The target is an acylphosphatase from Macrococcus, an enzyme that hydrolyses acyl phosphates. The site lies mainly on its β-strands and takes in an adjoining loop. The binder is a nanobody of 117 residues.

Target sequence: MITEHIRVYGRVQGVGFRNATAKLASKFKVTGTVQNVDDFVEVFISGEYDEVKAFSDKVIKGPAPFSKVISYEIKEISFRDFKQFKQI

Starting nanobody: QVQLVESGGGLVQPGGSLRLSCAASRSISGFSLVGWYRQAPGKERESVASHFVKNYIKYADSVKGRFTISRDNAKNTVYLQMNSLKPEDTAVYYCTTDSFRDDTRSWGQGTQVTVSS

The predicted pose of the binder on its target:
Amino acid sequence: MITEHIRVYGRVQGVGFRNATAKLASKFKVTGTVQNVDDFVEVFISGEYDEVKAFSDKVIKGPAPFSKVISYEIKEISFRDFKQFKQI
Amino acid sequence: QVQLVESGGGLVQPGGSLRLSCAASRSISGFSLVGWYRQAPGKERESVASHFVKNYIKYADSVKGRFTISRDNAKNTVYLQMNSLKPEDTAVYYCTTDSFRDDTRSWGQGTQVTVSS
Repeated sequence: MITEHIRVYGRVQGVGFRNATAKLASKFKVTGTVQNVDDFVEVFISGEYDEVKAFSDKVIKGPAPFSKVISYEIKEISFRDFKQFKQI
Repeated sequence: QVQLVESGGGLVQPGGSLRLSCAASRSISGFSLVGWYRQAPGKERESVASHFVKNYIKYADSVKGRFTISRDNAKNTVYLQMNSLKPEDTAVYYCTTDSFRDDTRSWGQGTQVTVSS
């Protein structure tokens, strides 16, 4: 079980990014959050290694049709136990 | 901890220009974000200009074409060149930095910009 902390920069707010991310999360065995923070989107993803990596790969490519991810930062942090994947 | 000190604010007529400076107490070359926010009386703080990793720069729609963010890493300083100023640009302007590695966000004390005839 791992947790990834991600920041996504670009055209990522006001384009359905969080909603698309939360919907996509249901196809993976992951928990966490997606939130607009300042000028970026912040994502936490917890789960088994392969599930987390597969989901985060889709997140950084821009899950919403009209989003554009220009840049991102990812780090692994100490495992955080979320109840579900939640848009906040 | 990074200490940030803004300067260059003041009173200016509509159509005028100001250049804000933000001096950082240490190197800013490794930060994920350096930027400028502003807060007008009775409004929430809003992003004005952000300089992200890999030279991605984002401006608020209301300032595009009039404001330019830049940084001088040798001087540990971030600038905001503000041209064609309008009364609606009146606000306290805050410099900010963010380190993703260290999970830290720093803010300056702010500098007042007033655009009035």

Numbering runs sequentially along each chain and follows no antibody scheme. The site comprises strand residues H5, I6, R7, Y9, G10, F40, I70, S71, E73, I74 and K75, together with loop residues D38 and D39. Every structure and binding outcome described here comes from computation, not measurement. Each trial alters the template, meaning the best design so far, and is judged against it.

## Trial 1: Y56E

Variant Y56E, evaluated against the target, shows a predicted loss in affinity. In the template, Y56 of CDR2 lies against target residues Y9, G10 and I70. The variant cannot be placed reliably on the target, so its contacts are unknown. A charged carboxylate is probably a poor replacement for a ring on this largely nonpolar patch. Y56 is retained.

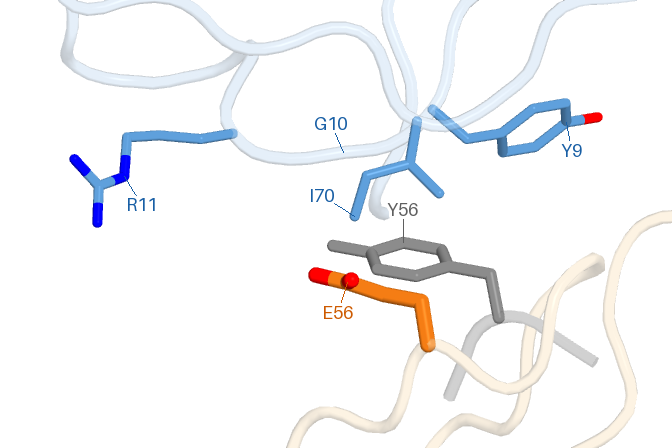
Y56E beside target Y9, G10, R11 and I70, with the old side chain in gray, the new one in orange and target residues in blue. Only one of the repeated predictions is pictured each time, with dashes for its possible hydrogen bonds; a bond that most other predictions lack is treated as absent in the text.

## Trial 2: D98Q

Bearing the D98Q substitution, the binder is predicted to bind much less strongly. D98 of CDR3 forms a salt bridge with target R7, and the glutamine variant yields no dependable model of the complex. Glutamine can hydrogen-bond but is longer and uncharged, which suggests that R7 needs a compact, negative partner. D98 stays.

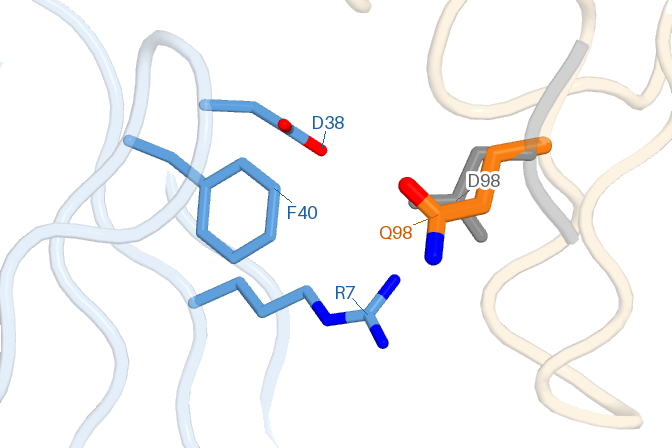
D98Q with target R7, D38 and F40.

## Trial 3: Y56W

When introduced into this binder, Y56W has little effect on predicted binding. Tryptophan covers target Y9, G10 and I70 just as tyrosine does, and binder K58 gains a salt bridge with target D39. Taken with Y56E, this suggests that the patch favors an aromatic face but offers no reward for a larger one. The template keeps tyrosine.

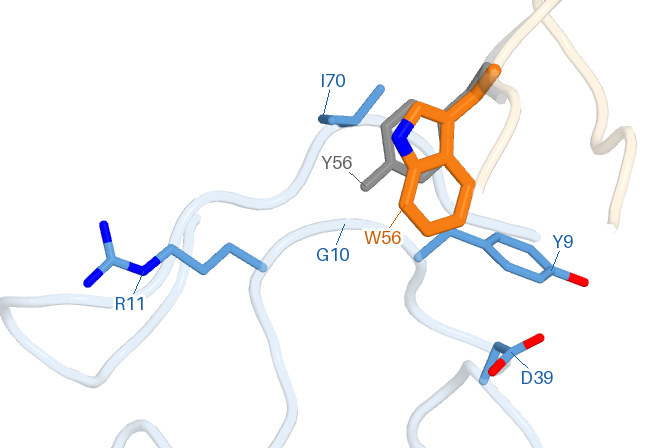
Y56W with target Y9, G10, R11, D39 and I70.

## Trial 4: F52Y

The computed binding call for F52Y is a gain. F52 of CDR2 rests against target Y9 and D39. Tyrosine preserves this packing, reaches target F40, and hydrogen-bonds to both the side chain and the backbone of D39. Binder S47 and S50 give up their hydrogen bonds to that aspartate.

Elsewhere, binder K54 meets target S71, while binder Y56 and R101 gain hydrogen bonds to target G10 and K75, respectively. The likely advantage is that a single side chain now combines aromatic packing with a polar link to the loop. F52Y enters the template.

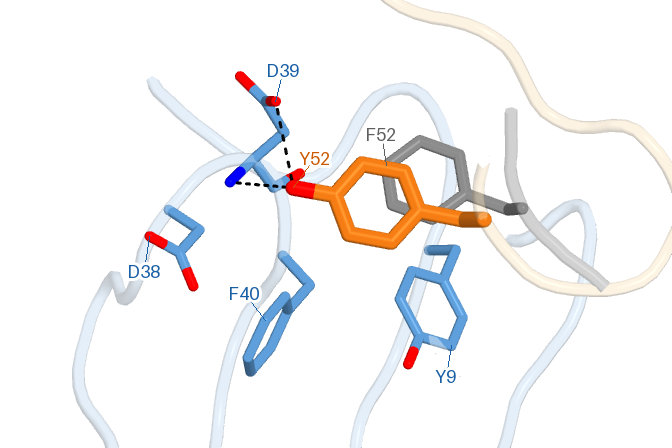
F52Y with target Y9, D38, D39 and F40.

## Trial 5: V53I and K54G

The variant carrying V53I and K54G shows a predicted gain in affinity. In CDR2, isoleucine keeps the contacts of V53 with target Y9 and E73 and adds a backbone hydrogen bond to target S71. K54 lies against S71, whereas glycine only grazes I70 and S71. An unfavorable approach between binder D98 and target D38 disappears, as does the backbone hydrogen bond from binder R101 to target K75.

Glycine may let the loop settle against the strand, or isoleucine may fit the surface better, but their contributions cannot be separated. Both are carried forward.

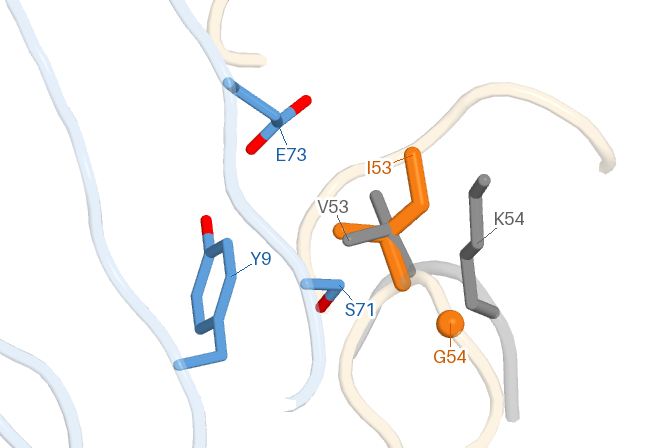
V53I and K54G with target Y9, S71 and E73.

## Trial 6: Y52R and D103S

Bearing Y52R and D103S, the binder is expected to bind much less strongly. Arginine still packs against target Y9 and F40 and forms a salt bridge with D39, but it brings positive charge close to target R7. In CDR3, D103S reduces a salt bridge with target K75 to a hydrogen bond. Binder S32 also loses its bond to target E73, and binder K58 leaves D39. Either substitution could be responsible, and neither is kept.

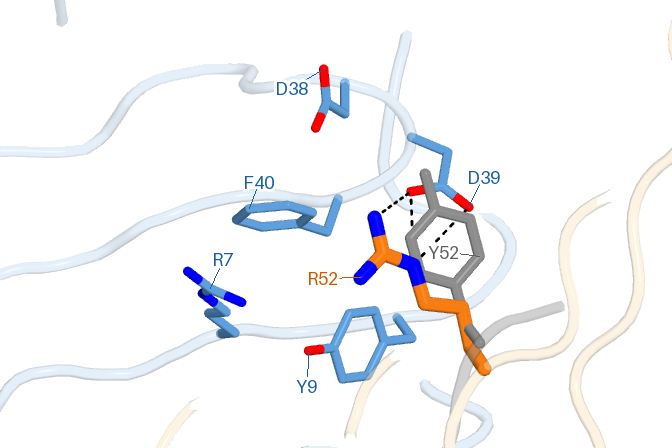
Y52R with target R7, Y9, D38, D39 and F40.

## Trial 7: Y52F

When introduced into the template, the reversion Y52F greatly impairs predicted binding. Phenylalanine still lies against target Y9 and D39, but the F40 contact and the hydrogen bonds to D39 are gone. A new salt bridge from binder K58 to D39 does not appear to compensate. Because the two side chains differ only by a hydroxyl, the comparison points to that group as important. Y52 remains.

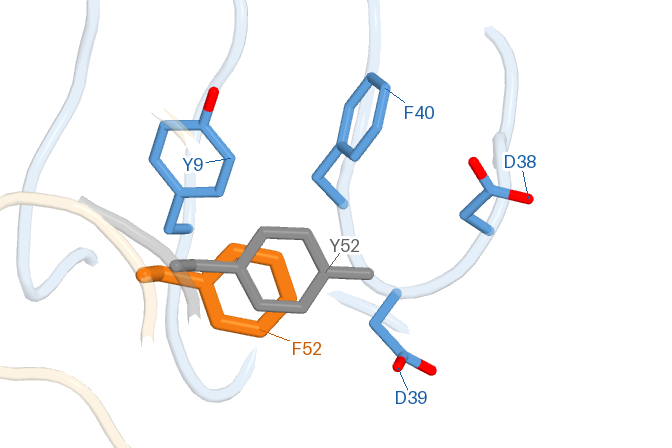
Y52F with target Y9, D38, D39 and F40.

## Trial 8: F100G

The computed call for F100G is a large loss. F100 of CDR3 lies across target H5, R7, E73, I74 and K75, and its backbone hydrogen-bonds to K75. With glycine, no convincing bound arrangement emerges. Charged side chains such as arginine and lysine have hydrocarbon stems against which a ring can pack. Glycine presumably leaves this surface bare and may also loosen the loop. F100 is retained.

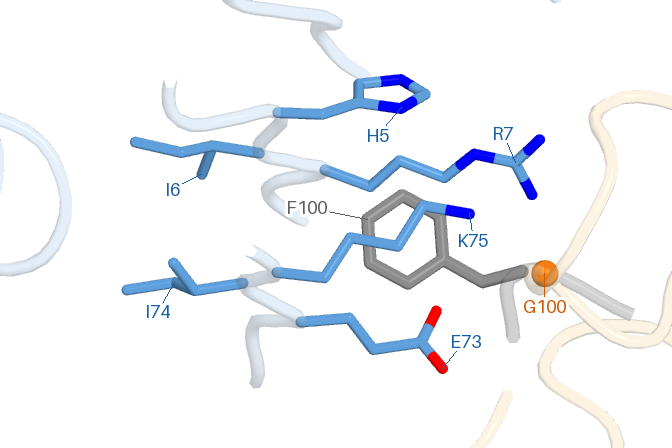
F100G, laid onto the earlier design's pose, with target H5, I6, R7, E73, I74 and K75.

## Trial 9: R101T

Variant R101T shows essentially no change in predicted affinity. Arginine and threonine at this CDR3 position both merely brush target K75, although binder D98 again comes near the like-charged target D38. The side chain seems to contribute little, despite being next to F100. The template is unchanged.

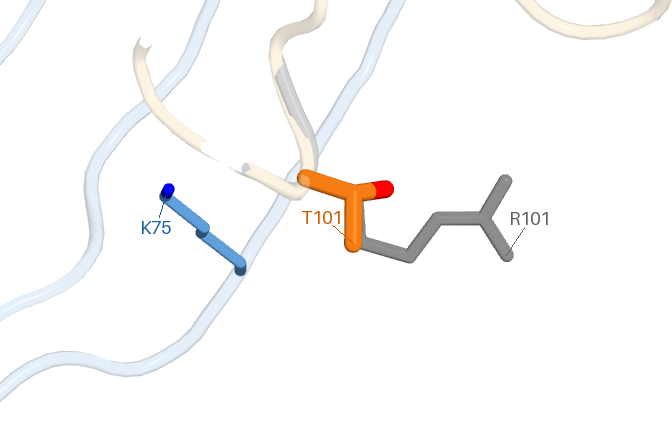
R101T with target K75.

## Trial 10: Y52L

Bearing Y52L, the binder is predicted to bind less strongly. Leucine touches only target Y9, giving up the tyrosine's contacts with D39 and F40. Other binder residues engage the loop: L33 packs against target D38, Y37 hydrogen-bonds to it, and S50 bonds to D39. These may soften the loss, which is smaller than with phenylalanine, but they do not cancel it. Tyrosine stays.

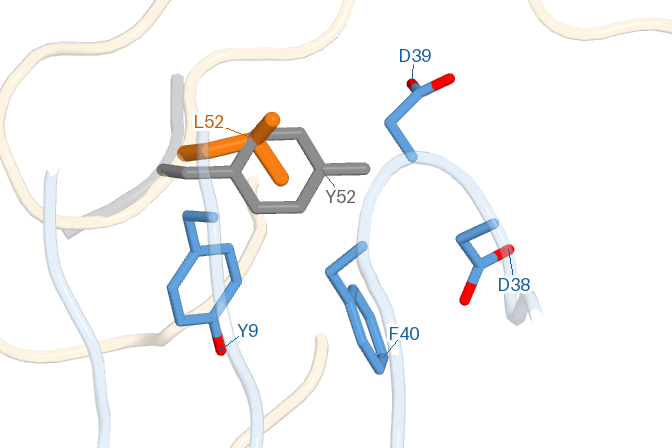
Y52L with target Y9, D38, D39 and F40.

## Trial 11: S32V

When introduced into this binder, S32V severely impairs predicted binding. S32 of CDR1 hydrogen-bonds to target E73, and the valine variant gives no trustworthy model of the complex. Valine both removes the hydroxyl and adds a branch, so lost bonding, crowding or both could be the cause. The substitution is discarded.

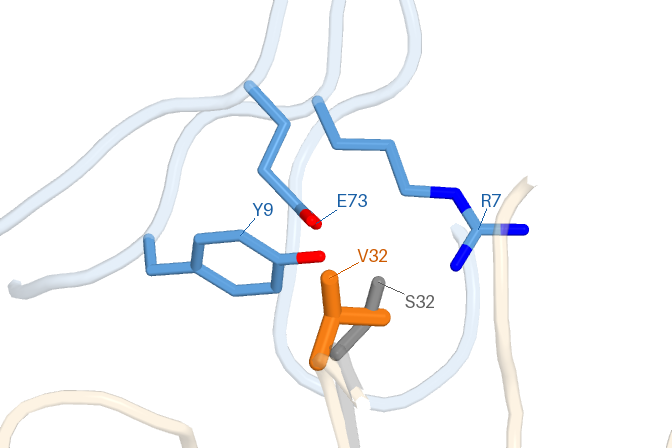
S32V, laid onto the earlier design's pose, with target R7, Y9 and E73.

## Trial 12: F31L

The computed call for F31L is a gain. Neither phenylalanine nor leucine at this CDR1 position makes lasting contact with the target, so the contacts do not explain the result. An indirect effect on the loop that carries S32 is possible but unproven. F31L joins the template.

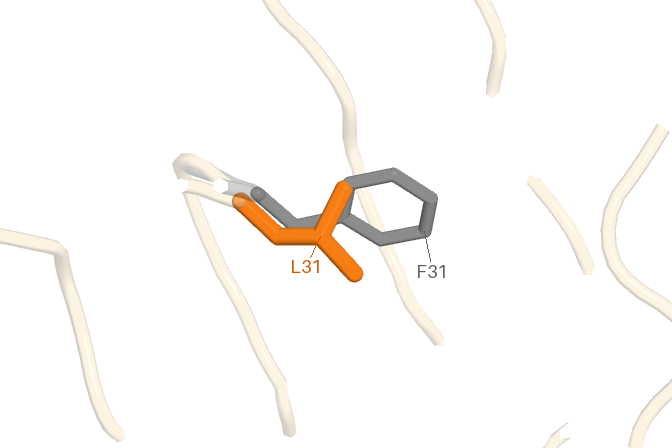
F31L, with no target residue near enough to be drawn.

## Trial 13: S32A

Variant S32A shows a large predicted loss in affinity. As with valine, the complex cannot be modelled reliably. Alanine is smaller than serine, so crowding is an unlikely cause here. The simpler inference is that the binder depends on the hydroxyl that bonds to target E73. S32 is kept.

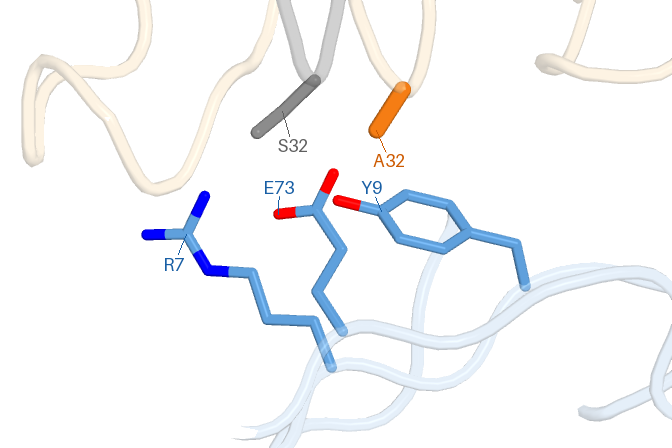
S32A with target R7, Y9 and E73.

## Trial 14: S32T

Bearing S32T, the binder is expected to bind far less strongly. Threonine preserves the hydrogen bond to target E73 and adds packing against E73 and Y9, but binder Y56 loses its own contact with Y9. The extra methyl group may disturb the fit around that target ring. A hydroxyl alone therefore seems insufficient, and the position apparently also requires small size. Serine stays.

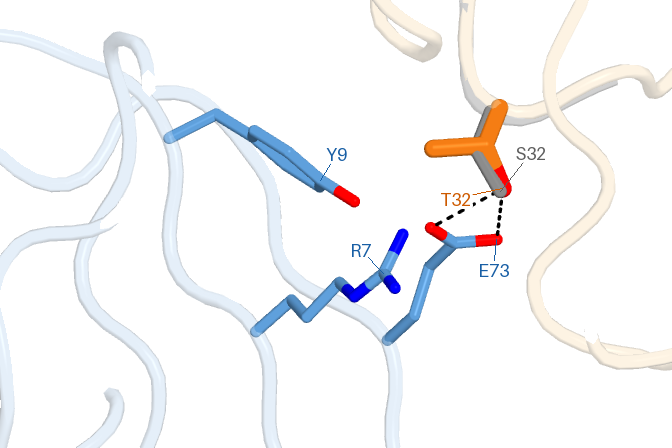
S32T with target R7, Y9 and E73.

## Trial 15: Y52R

When introduced alone, Y52R greatly impairs predicted binding. As in trial 6, arginine packs against target Y9 and F40 and pairs with D39 while approaching target R7. Binder K58 leaves D39, and binder S32 gains a hydrogen bond to Y9. Repulsion from R7 and the loss of the ring plausibly outweigh the salt bridge. Since Y52R is costly by itself, the earlier result says little about D103S. The template is unchanged.

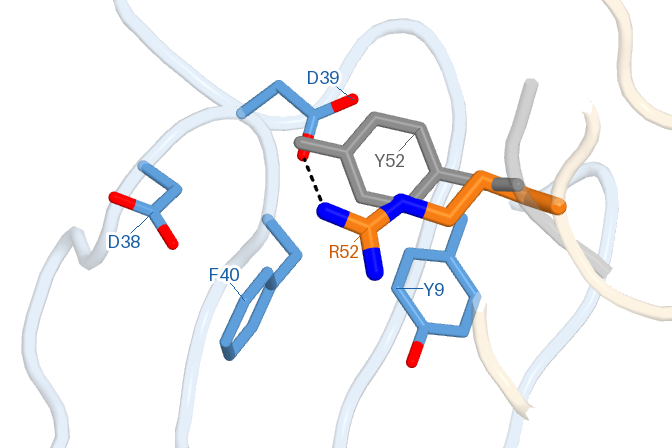
Y52R with target Y9, D38, D39 and F40.

## Trial 16: Y52I and G54S

The computed call for Y52I with G54S is a large loss. Isoleucine contacts only target Y9, abandoning D39 and F40, while serine, like glycine, skims target I70 and S71. Binder L33, S47 and S50 pick up contacts with D39, but binder I53 and Y56 both leave Y9, and I53 loses its backbone bond to S71. The result agrees with the other replacements of Y52, although G54S may contribute. Neither is adopted.

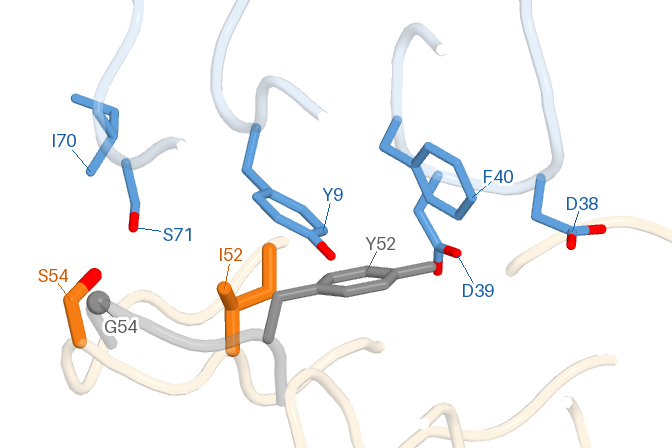
Y52I and G54S with target Y9, D38, D39, F40, I70 and S71.

## Trial 17: Y52F

Variant Y52F, now in the template containing L31, again shows a large predicted loss in affinity. The ring stays against target Y9 and D39 but loses the F40 contact and the hydrogen bond to D39, and binder K58 once more forms a salt bridge with D39. The preference for the hydroxyl thus appears to hold in both backgrounds. Y52 is retained.

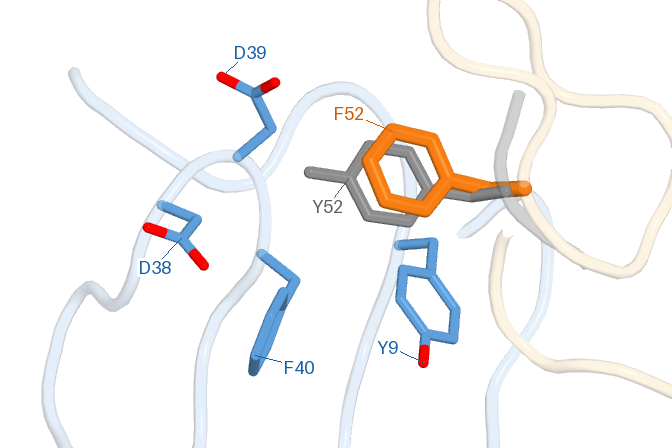
Y52F with target Y9, D38, D39 and F40.

## What the target favors

The best design is the template from trial 12, carrying F31L, F52Y, V53I and K54G. Its interface is modelled with confidence, and it is predicted to bind much more strongly than the starting nanobody.

Final nanobody: QVQLVESGGGLVQPGGSLRLSCAASRSISGLSLVGWYRQAPGKERESVASHYIGNYIKYADSVKGRFTISRDNAKNTVYLQMNSLKPEDTAVYYCTTDSFRDDTRSWGQGTQVTVSS

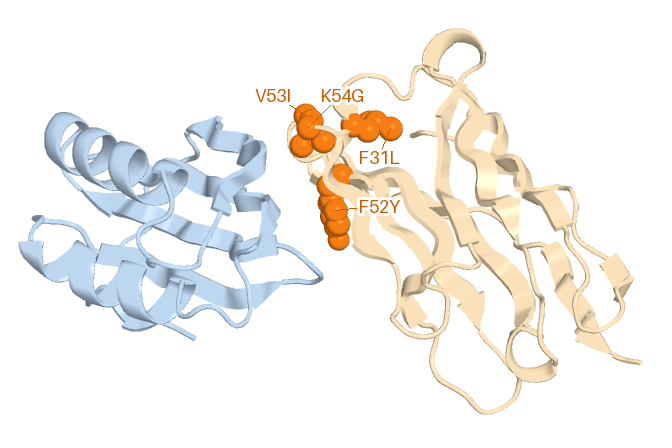
The final complex, with the target in pale blue, the binder in pale orange and the side chains that differ from the start as orange spheres.

The predictions favor a binder that gathers CDR2 side chains around target Y9. Position 52 is best served by tyrosine, whose ring packs against Y9 and F40 while its hydroxyl bonds to D39. Position 56 suits an aromatic residue, tyrosine or tryptophan, over target G10 and I70. I53 and G54 are favored as a pair, with a backbone bond to target S71. In CDR1, position 32 calls for serine opposite target E73, and leucine is preferred at 31 for reasons that remain unclear.

In CDR3, the predictions favor the ring of F100 across the strands and the negative charge of D98 opposite target R7. Binder D103 and R105 form further salt bridges with target K75 and D38, though neither is tested alone, and position 101 tolerates threonine.

The changes to avoid are glutamate at 56, loss of the charge at 98 or the ring at 100, and any departure from the small hydroxyl side chain at 32. At 52, the predictions disfavor purely hydrophobic residues, and also arginine, which reaches target D39 only by bringing its charge close to R7.